The target is a DUF1488 domain-containing protein from an unclassified Tardiphaga, and the sequence used here may be just one domain of it. Its site combines a helix, the edge of a strand and several loops, offering nonpolar side chains, charged groups and exposed backbone.

Target sequence: MWKWTIKFDKAFEIPTYRVKANGLIVGTIRKLGTEWSWEVAFPGQTMPDECRGTRPTRDECQEAIRETVQALTKGMSRDEAIGMIVSGIYLT

The starting binder is a helical miniprotein of 85 residues: SREVYMRMFDEGIRMMQEVIEANYKEGKISRSLREKFLNMLERMMKEIAEDPEKVEKAVKTLGAQYENLAGFLEEMREQQREANQ

Folding the sequences together gives this model.
Amino acid sequence: MWKWTIKFDKAFEIPTYRVKANGLIVGTIRKLGTEWSWEVAFPGQTMPDECRGTRPTRDECQEAIRETVQALTKGMSRDEAIGMIVSGIYLT
Amino acid sequence: SREVYMRMFDEGIRMMQEVIEANYKEGKISRSLREKFLNMLERMMKEIAEDPEKVEKAVKTLGAQYENLAGFLEEMREQQREANQ
Repeated sequence: MWKWTIKFDKAFEIPTYRVKANGLIVGTIRKLGTEWSWEVAFPGQTMPDECRGTRPTRDECQEAIRETVQALTKGMSRDEAIGMIVSGIYLT
Repeated sequence: SREVYMRMFDEGIRMMQEVIEANYKEGKISRSLREKFLNMLERMMKEIAEDPEKVEKAVKTLGAQYENLAGFLEEMREQQREANQ
């Protein structure tokens, strides 16, 4: 089971939050005007369109990121999932 | 500047290897994860040896991988402290 956390990233001018699973950065949420964008991205990997989108609230973006990561790691052992998230090589 | 990126890449690989080995010895990285991480680095090194023009992208990827690994290790250290209280 993943331990989910969210942390404000003050390095950016627009409001930006990092979503982490067991300390692994798995997603980013940004406020874009009246909407919030979300994205799941692994290092060095081009992610399909299903790994990004928009929602009216930050909480809904967190849910979208959690669901996406869970779908991407479905059927994997924990070590397999961590390896994929850190390395970004799994999806070939 | 390709030469600069090649030096950064080589240094980044060494740093990753050192972090992985140290934390494996400390029990924070399982044998399975150690193997996966080292295989990742080996594949990156082979890719750059075969196609050096990709080295700038590889340096950026390695930086992101390092940031993720560091976050994971910090979480494991925090969980261990909580378990030992």

Nothing here is measured by experiment: all structures and binding effects are computational predictions. Each round makes one swap in the parent, the best design so far.

## Round 1: Asn68 to Asp

Asn68, in the binder's third helix, rests against target Leu24 and Ile25 and hydrogen-bonds to the Ile25 backbone. Predicted binding after the swap to Asp is far worse than the parent's. No reliable bound arrangement emerges. Asp is similar in size but charged and unable to donate a side-chain hydrogen bond, probably a poor match for this strand edge.

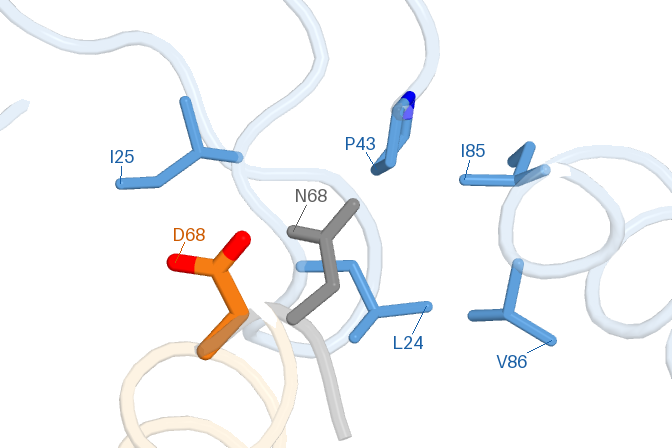
Asn68 to Asp near target Leu24 and Ile25, with the old side chain gray, the new one orange and target residues blue. Here and below, any dashes link polar atoms that lie close in one sampled model; only those that persist from model to model count as bonds in the text.

## Round 2: Arg43 to Ile

Arg43, in the binder's second helix, only grazes target Ile89. Modelled binding is essentially unaffected by the swap to Ile. The new side chain meets target Tyr90, apparently trading one peripheral contact for another. The parent stays.

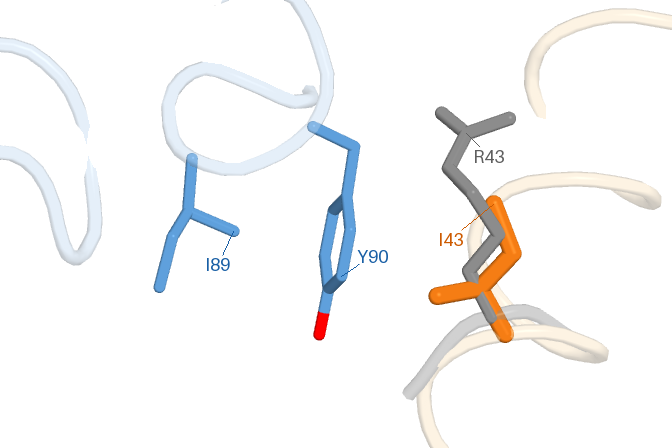
Arg43 to Ile beside target Ile89 and Tyr90.

## Round 3: Phe37 to Ile

Binder Phe37, also in the second helix, lies against Val86 on the target's helix. Against the parent, Ile here likely loses on predicted binding. It still reaches Val86, but binder Leu33 loses contact with target Asp79. A smaller, branched side chain may fill this space less well than the ring.

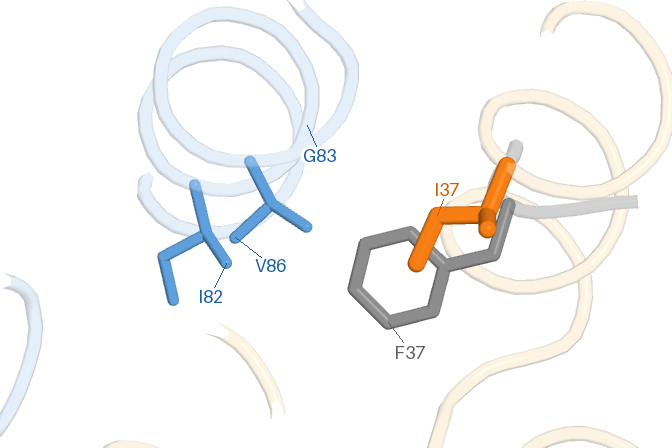
Phe37 to Ile facing target Ile82, Gly83 and Val86.

## Round 4: Lys36 to Ala

Lys36, in the binder's second helix, touches target Glu80. With Ala in its place, the modelled association seems to hold. Ala only brushes target Gly83 and Val86. Elsewhere, binder Arg43, Met44 and Glu47 gain contacts along the target's C-terminal loop, while binder Leu33 and Thr61 lose some. Lys36 appears dispensable, but a tie leaves the parent in place.

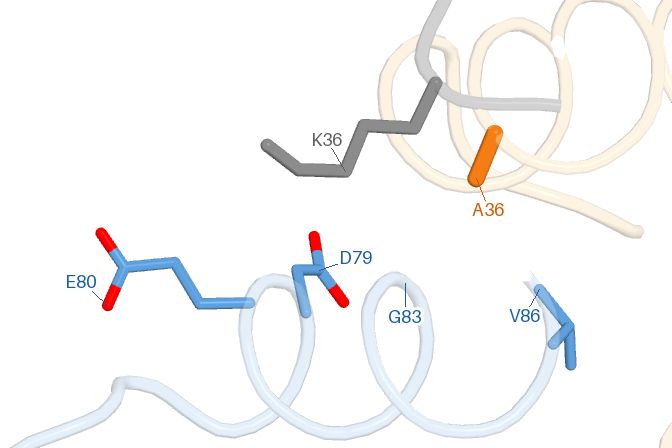
Lys36 to Ala near target Glu80, Gly83 and Val86.

## Round 5: Ser30 to Tyr

Ser30 sits in a binder loop and hydrogen-bonds to target Asp79. Tyr here likely makes the design a much looser binder than the parent, as modelled. The complex cannot be placed with confidence. Tyr also has a hydroxyl, but carries it on a long ring, probably too far out to make the same bond.

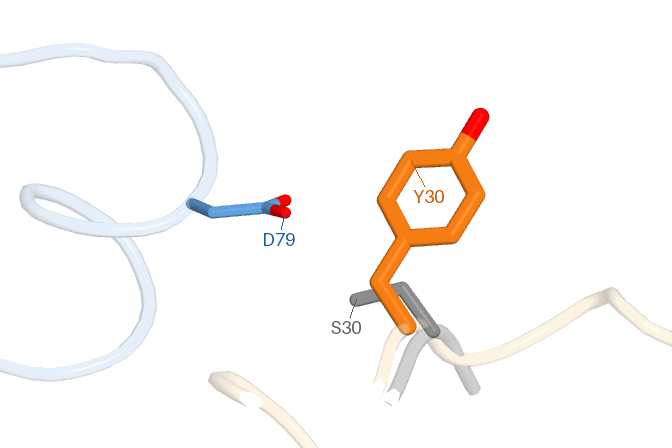
Ser30 to Tyr beside target Asp79.

## Round 6: Gly71 to Leu

Gly71, in the binder's third helix, makes faint contact with target Asn22 and Gly23. The computed result for Leu is much weaker binding. Leu reaches target Ile25, but binder Glu67 and Asn68 lose their hold on it, and Asn68 bonds to the backbone of target Ile85 instead. The added bulk seems to wedge the helix away from the strand.

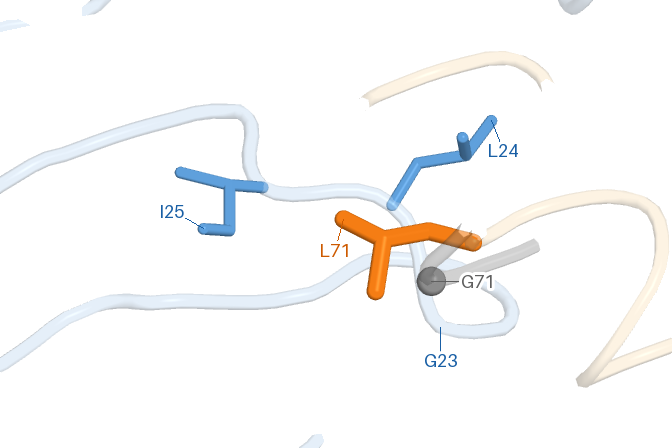
Gly71 to Leu near target Gly23, Leu24 and Ile25.

## Round 7: Gly71 to Gln

The same binder glycine, close to target Asn22 and Gly23, now becomes polar, flexible Gln. Predicted binding after this swap is far worse than the parent's, and the model finds no convincing docking. Since both nonpolar and polar replacements fare badly, lack of room is the likely problem.

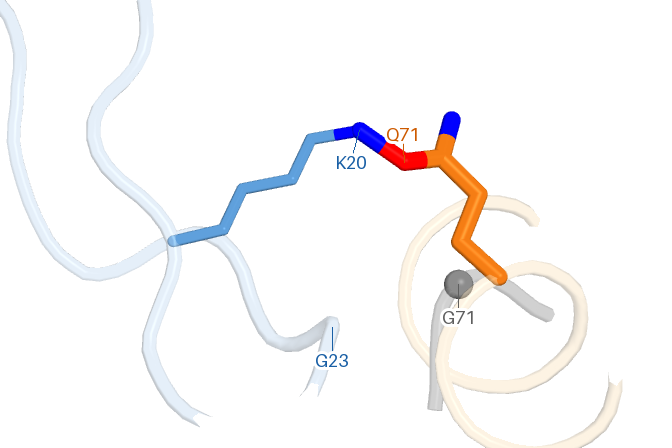
Gly71 to Gln near target Lys20 and Gly23.

## Round 8: Phe37 to Ala

Binder Phe37, which covers target Val86, is cut back to Ala. Modelled binding is greatly diminished, and no dependable complex results. The progression from Phe through Ile to Ala suggests that this patch needs a large nonpolar surface against it.

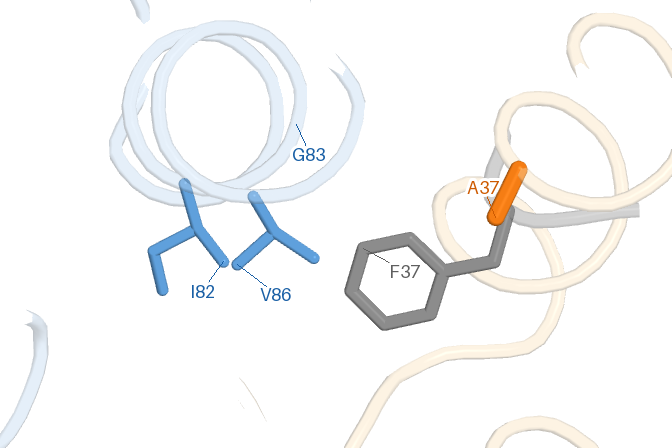
Phe37 to Ala opposite target Ile82, Gly83 and Val86.

## Round 9: Glu75 to Ala

Glu75, late in the binder's third helix, contacts target Lys3 and Asn22 and forms a salt bridge with Lys3. Against the parent, Ala likely loses on predicted binding. It only skims target Asn22 and Gly23. Binder Met40 gains target Tyr90, while binder Thr61 loses target Gly44. The missing charge pair is the simplest explanation.

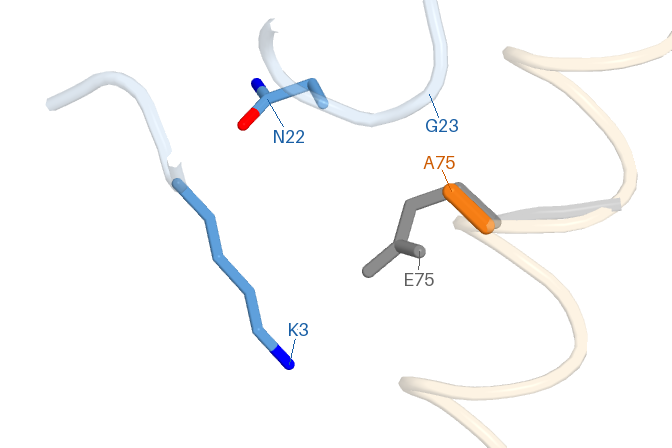
Glu75 to Ala near target Lys3, Asn22 and Gly23.

## Round 10: Glu75 to Met

Binder Glu75, the partner of target Lys3, becomes Met, similar in length but uncharged. The modelled association seems to deteriorate sharply. Met lies against target Asn22 and Gly23 but cannot form the salt bridge, so length appears to be no substitute for charge. The contacts do not explain why it fares worse than Ala.

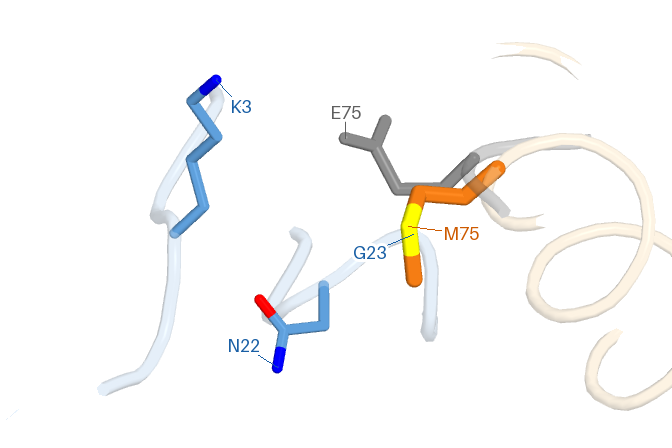
Glu75 to Met near target Lys3, Asn22 and Gly23.

## Round 11: Asn68 to Tyr

Binder Asn68, beside target Leu24 and bonded to the Ile25 backbone, becomes aromatic Tyr. This likely makes a much looser binder than the parent, by prediction. No trustworthy placement is found. The ring is probably too large for a spot where helix and strand approach so closely.

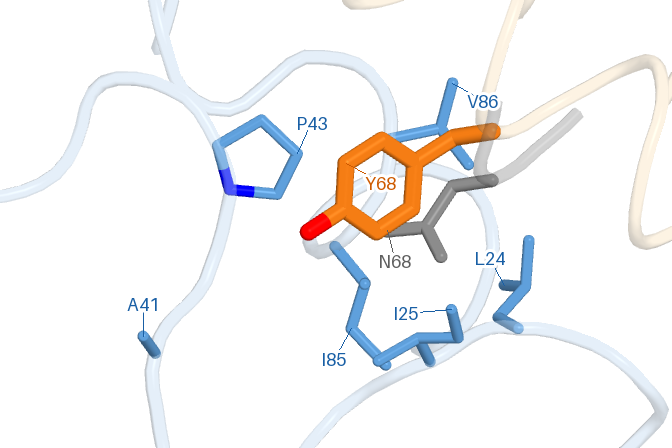
Asn68 to Tyr among target Leu24, Ile25, Pro43, Ile85 and Val86.

## Round 12: Asn68 to His

His now replaces binder Asn68 against target Leu24 and Ile25. The computed outcome is much weaker binding. His keeps the hydrogen bond to the Ile25 backbone and touches target Ile25 and Pro43, but no longer Leu24. That bond alone is evidently not enough, and even this smaller ring may crowd the site.

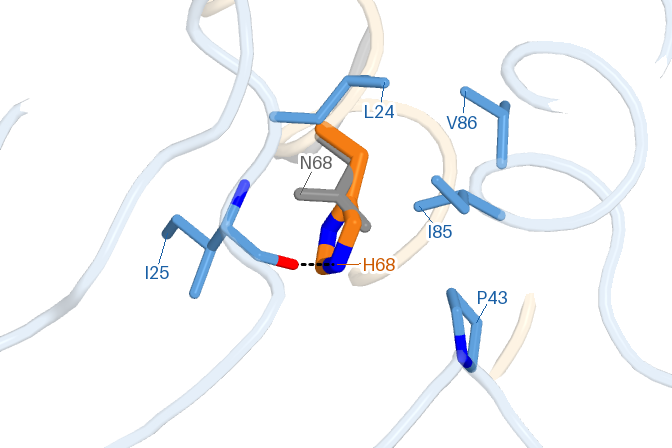
Asn68 to His near target Leu24, Ile25 and Pro43.

## Round 13: Asn68 to Ser

Binder Asn68, with its contacts to target Leu24 and Ile25, is shortened to Ser. Predicted binding after this swap is better than the parent's. Ser gives up the packing but keeps the hydrogen bond to the Ile25 backbone, and binder Phe72 gains a backbone-to-backbone hydrogen bond with target Gly23. A small, neutral side chain plausibly lets the helix settle closer, which would also account for Asp, Tyr and His. This design becomes the parent.

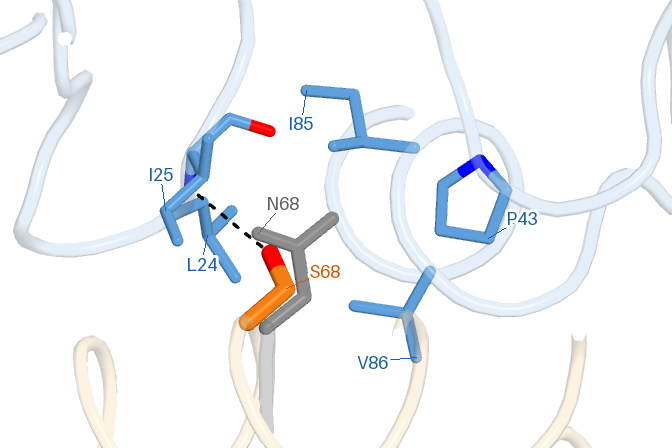
Asn68 to Ser near target Leu24 and Ile25.

## Round 14: Asp51 to His

Asp51 lies in the loop between the binder's second and third helices and has no lasting contact with the target. Modelled binding is enhanced by the swap to His. His makes no lasting contact either, but binder Arg43 now rests on target Ile89, and binder Lys57 and Ala58 on target Leu91, while binder Thr61 loses target Gly44. The effect seems indirect, perhaps through loop shape or charge, and the contacts do not settle which. The new parent carries Ser68 and His51.

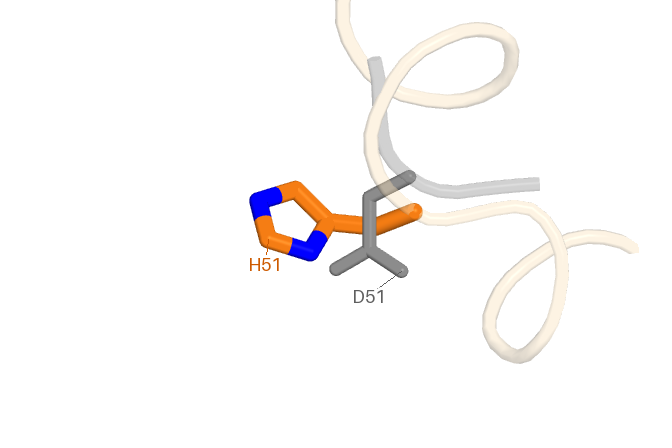
Asp51 to His, with no target residue close enough to be drawn.

## Round 15: Lys36 to Phe

In this parent, binder Lys36 lightly brushes target Asp79, Glu80, Gly83 and Ser87. Phe here likely loses heavily on predicted binding. The ring presses against target Glu80 and Gly83, while binder Arg43 loses target Ile89 and binder Gln65 loses its bond to the target Gly88 backbone. Since Ala was tolerated earlier, the trouble is probably a bulky nonpolar ring on an acidic rim, more than the missing positive charge.

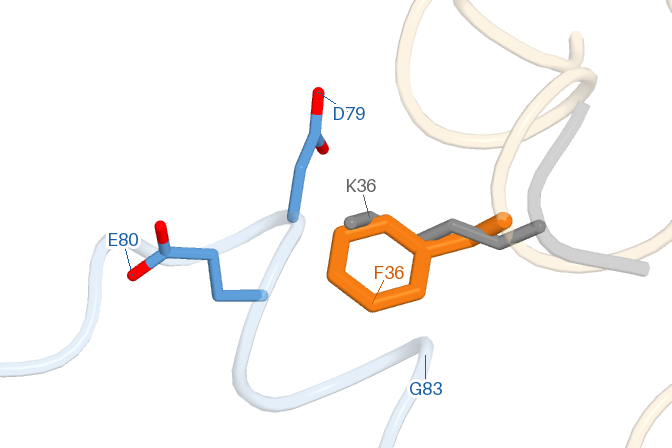
Lys36 to Phe beside target Asp79, Glu80 and Gly83.

## Round 16: Leu33 to Met

Leu33, early in the binder's second helix, nestles against target Asp79 and Ile82. With Met, the modelled association seems to deteriorate greatly. Met touches the same residues, so the contacts do not explain the drop. Branched Leu may simply fit more snugly than a flexible chain.

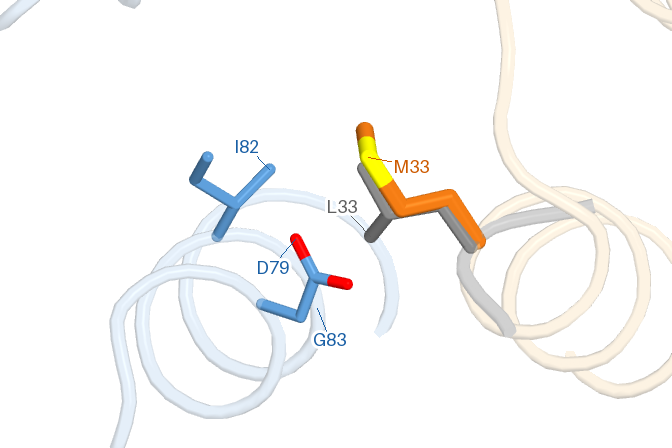
Leu33 to Met against target Asp79, Ile82 and Gly83.

## Round 17: Ala58 to Met

Ala58, in the binder's third helix, lies against target Leu91. Met here is expected to make a much looser binder than the parent. It meets target Tyr90 instead, binder Lys57 and Thr61 lose Leu91, and binder Arg43 loses target Ile89. Binder Met40 and Met44 gain contacts with target Val86 and Tyr90, respectively, without compensating. The longer side chain probably displaces the target's tail.

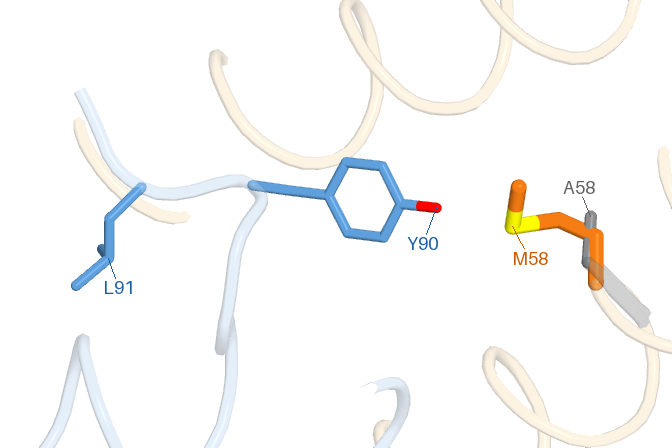
Ala58 to Met near target Tyr90 and Leu91.

## Round 18: Ala58 to Leu

Binder Ala58, next to target Leu91, becomes branched Leu. The computed result is much weaker binding. Leu finds no stable partner on the target. Although binder Lys36 gains target Gly83, binder Lys57, Thr61 and Gln65 lose their packing against target Leu91, Pro43 and Val86, respectively. As with Met, a larger side chain seems to take space that Leu91 needs.

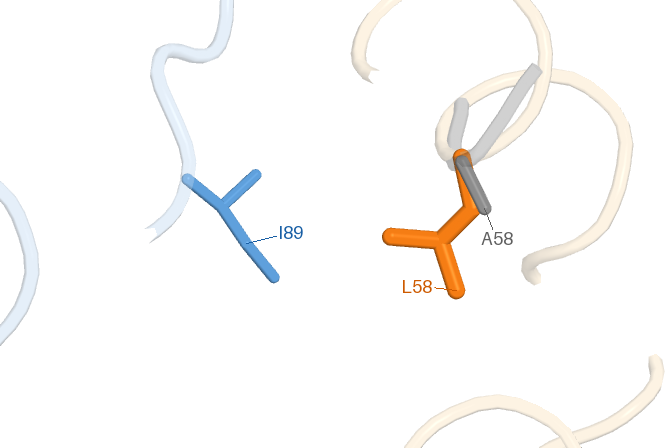
Ala58 to Leu near target Ile89, with the old binder laid onto the new pose.

## The final design

The best design overall comes from round 14 and carries Asn68 to Ser and Asp51 to His. It is predicted to bind far better than the start, with a confidently modelled interface.

Final sequence: SREVYMRMFDEGIRMMQEVIEANYKEGKISRSLREKFLNMLERMMKEIAEHPEKVEKAVKTLGAQYESLAGFLEEMREQQREANQ

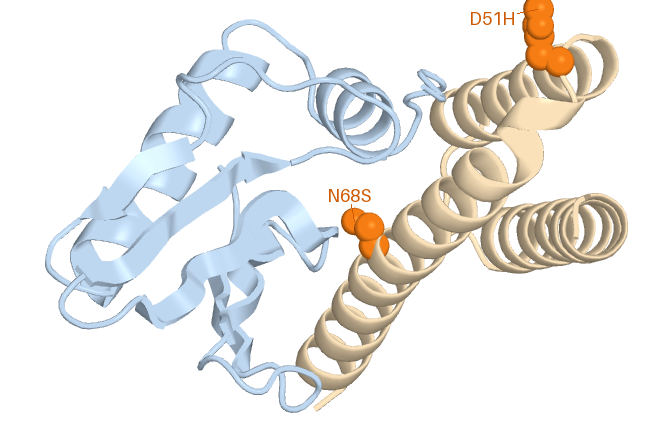
The final complex, with the target pale blue, the binder pale orange and the side chains that differ from the start as orange spheres.

## What this target wants

Along the target's helix, the predictions favor a large nonpolar ring at binder position 37 against Val86, Leu at 33 against Asp79 and Ile82, and the small hydroxyl of Ser30 bonded to Asp79. At the strand edge they favor a close approach: a small, neutral hydrogen-bonding residue at binder position 68 for the target Ile25 backbone, and Gly at binder position 71. Binder Glu75 supplies the negative charge for target Lys3.

At the target's tail, the predictions favor leaving binder Ala58 small, so that target Leu91 can lie among binder Lys54, Lys57, Ala58 and Thr61. They also prefer His to Asp at binder position 51, away from the interface. Binder Met40, Gln65 and Phe72 make further contacts, but are never swapped, so their needs are untested.

The changes to avoid, by these predictions, are added bulk at binder positions 30, 36, 58, 68 and 71, negative charge at 68, loss of charge at 75, a smaller side chain at 37, and Met at 33.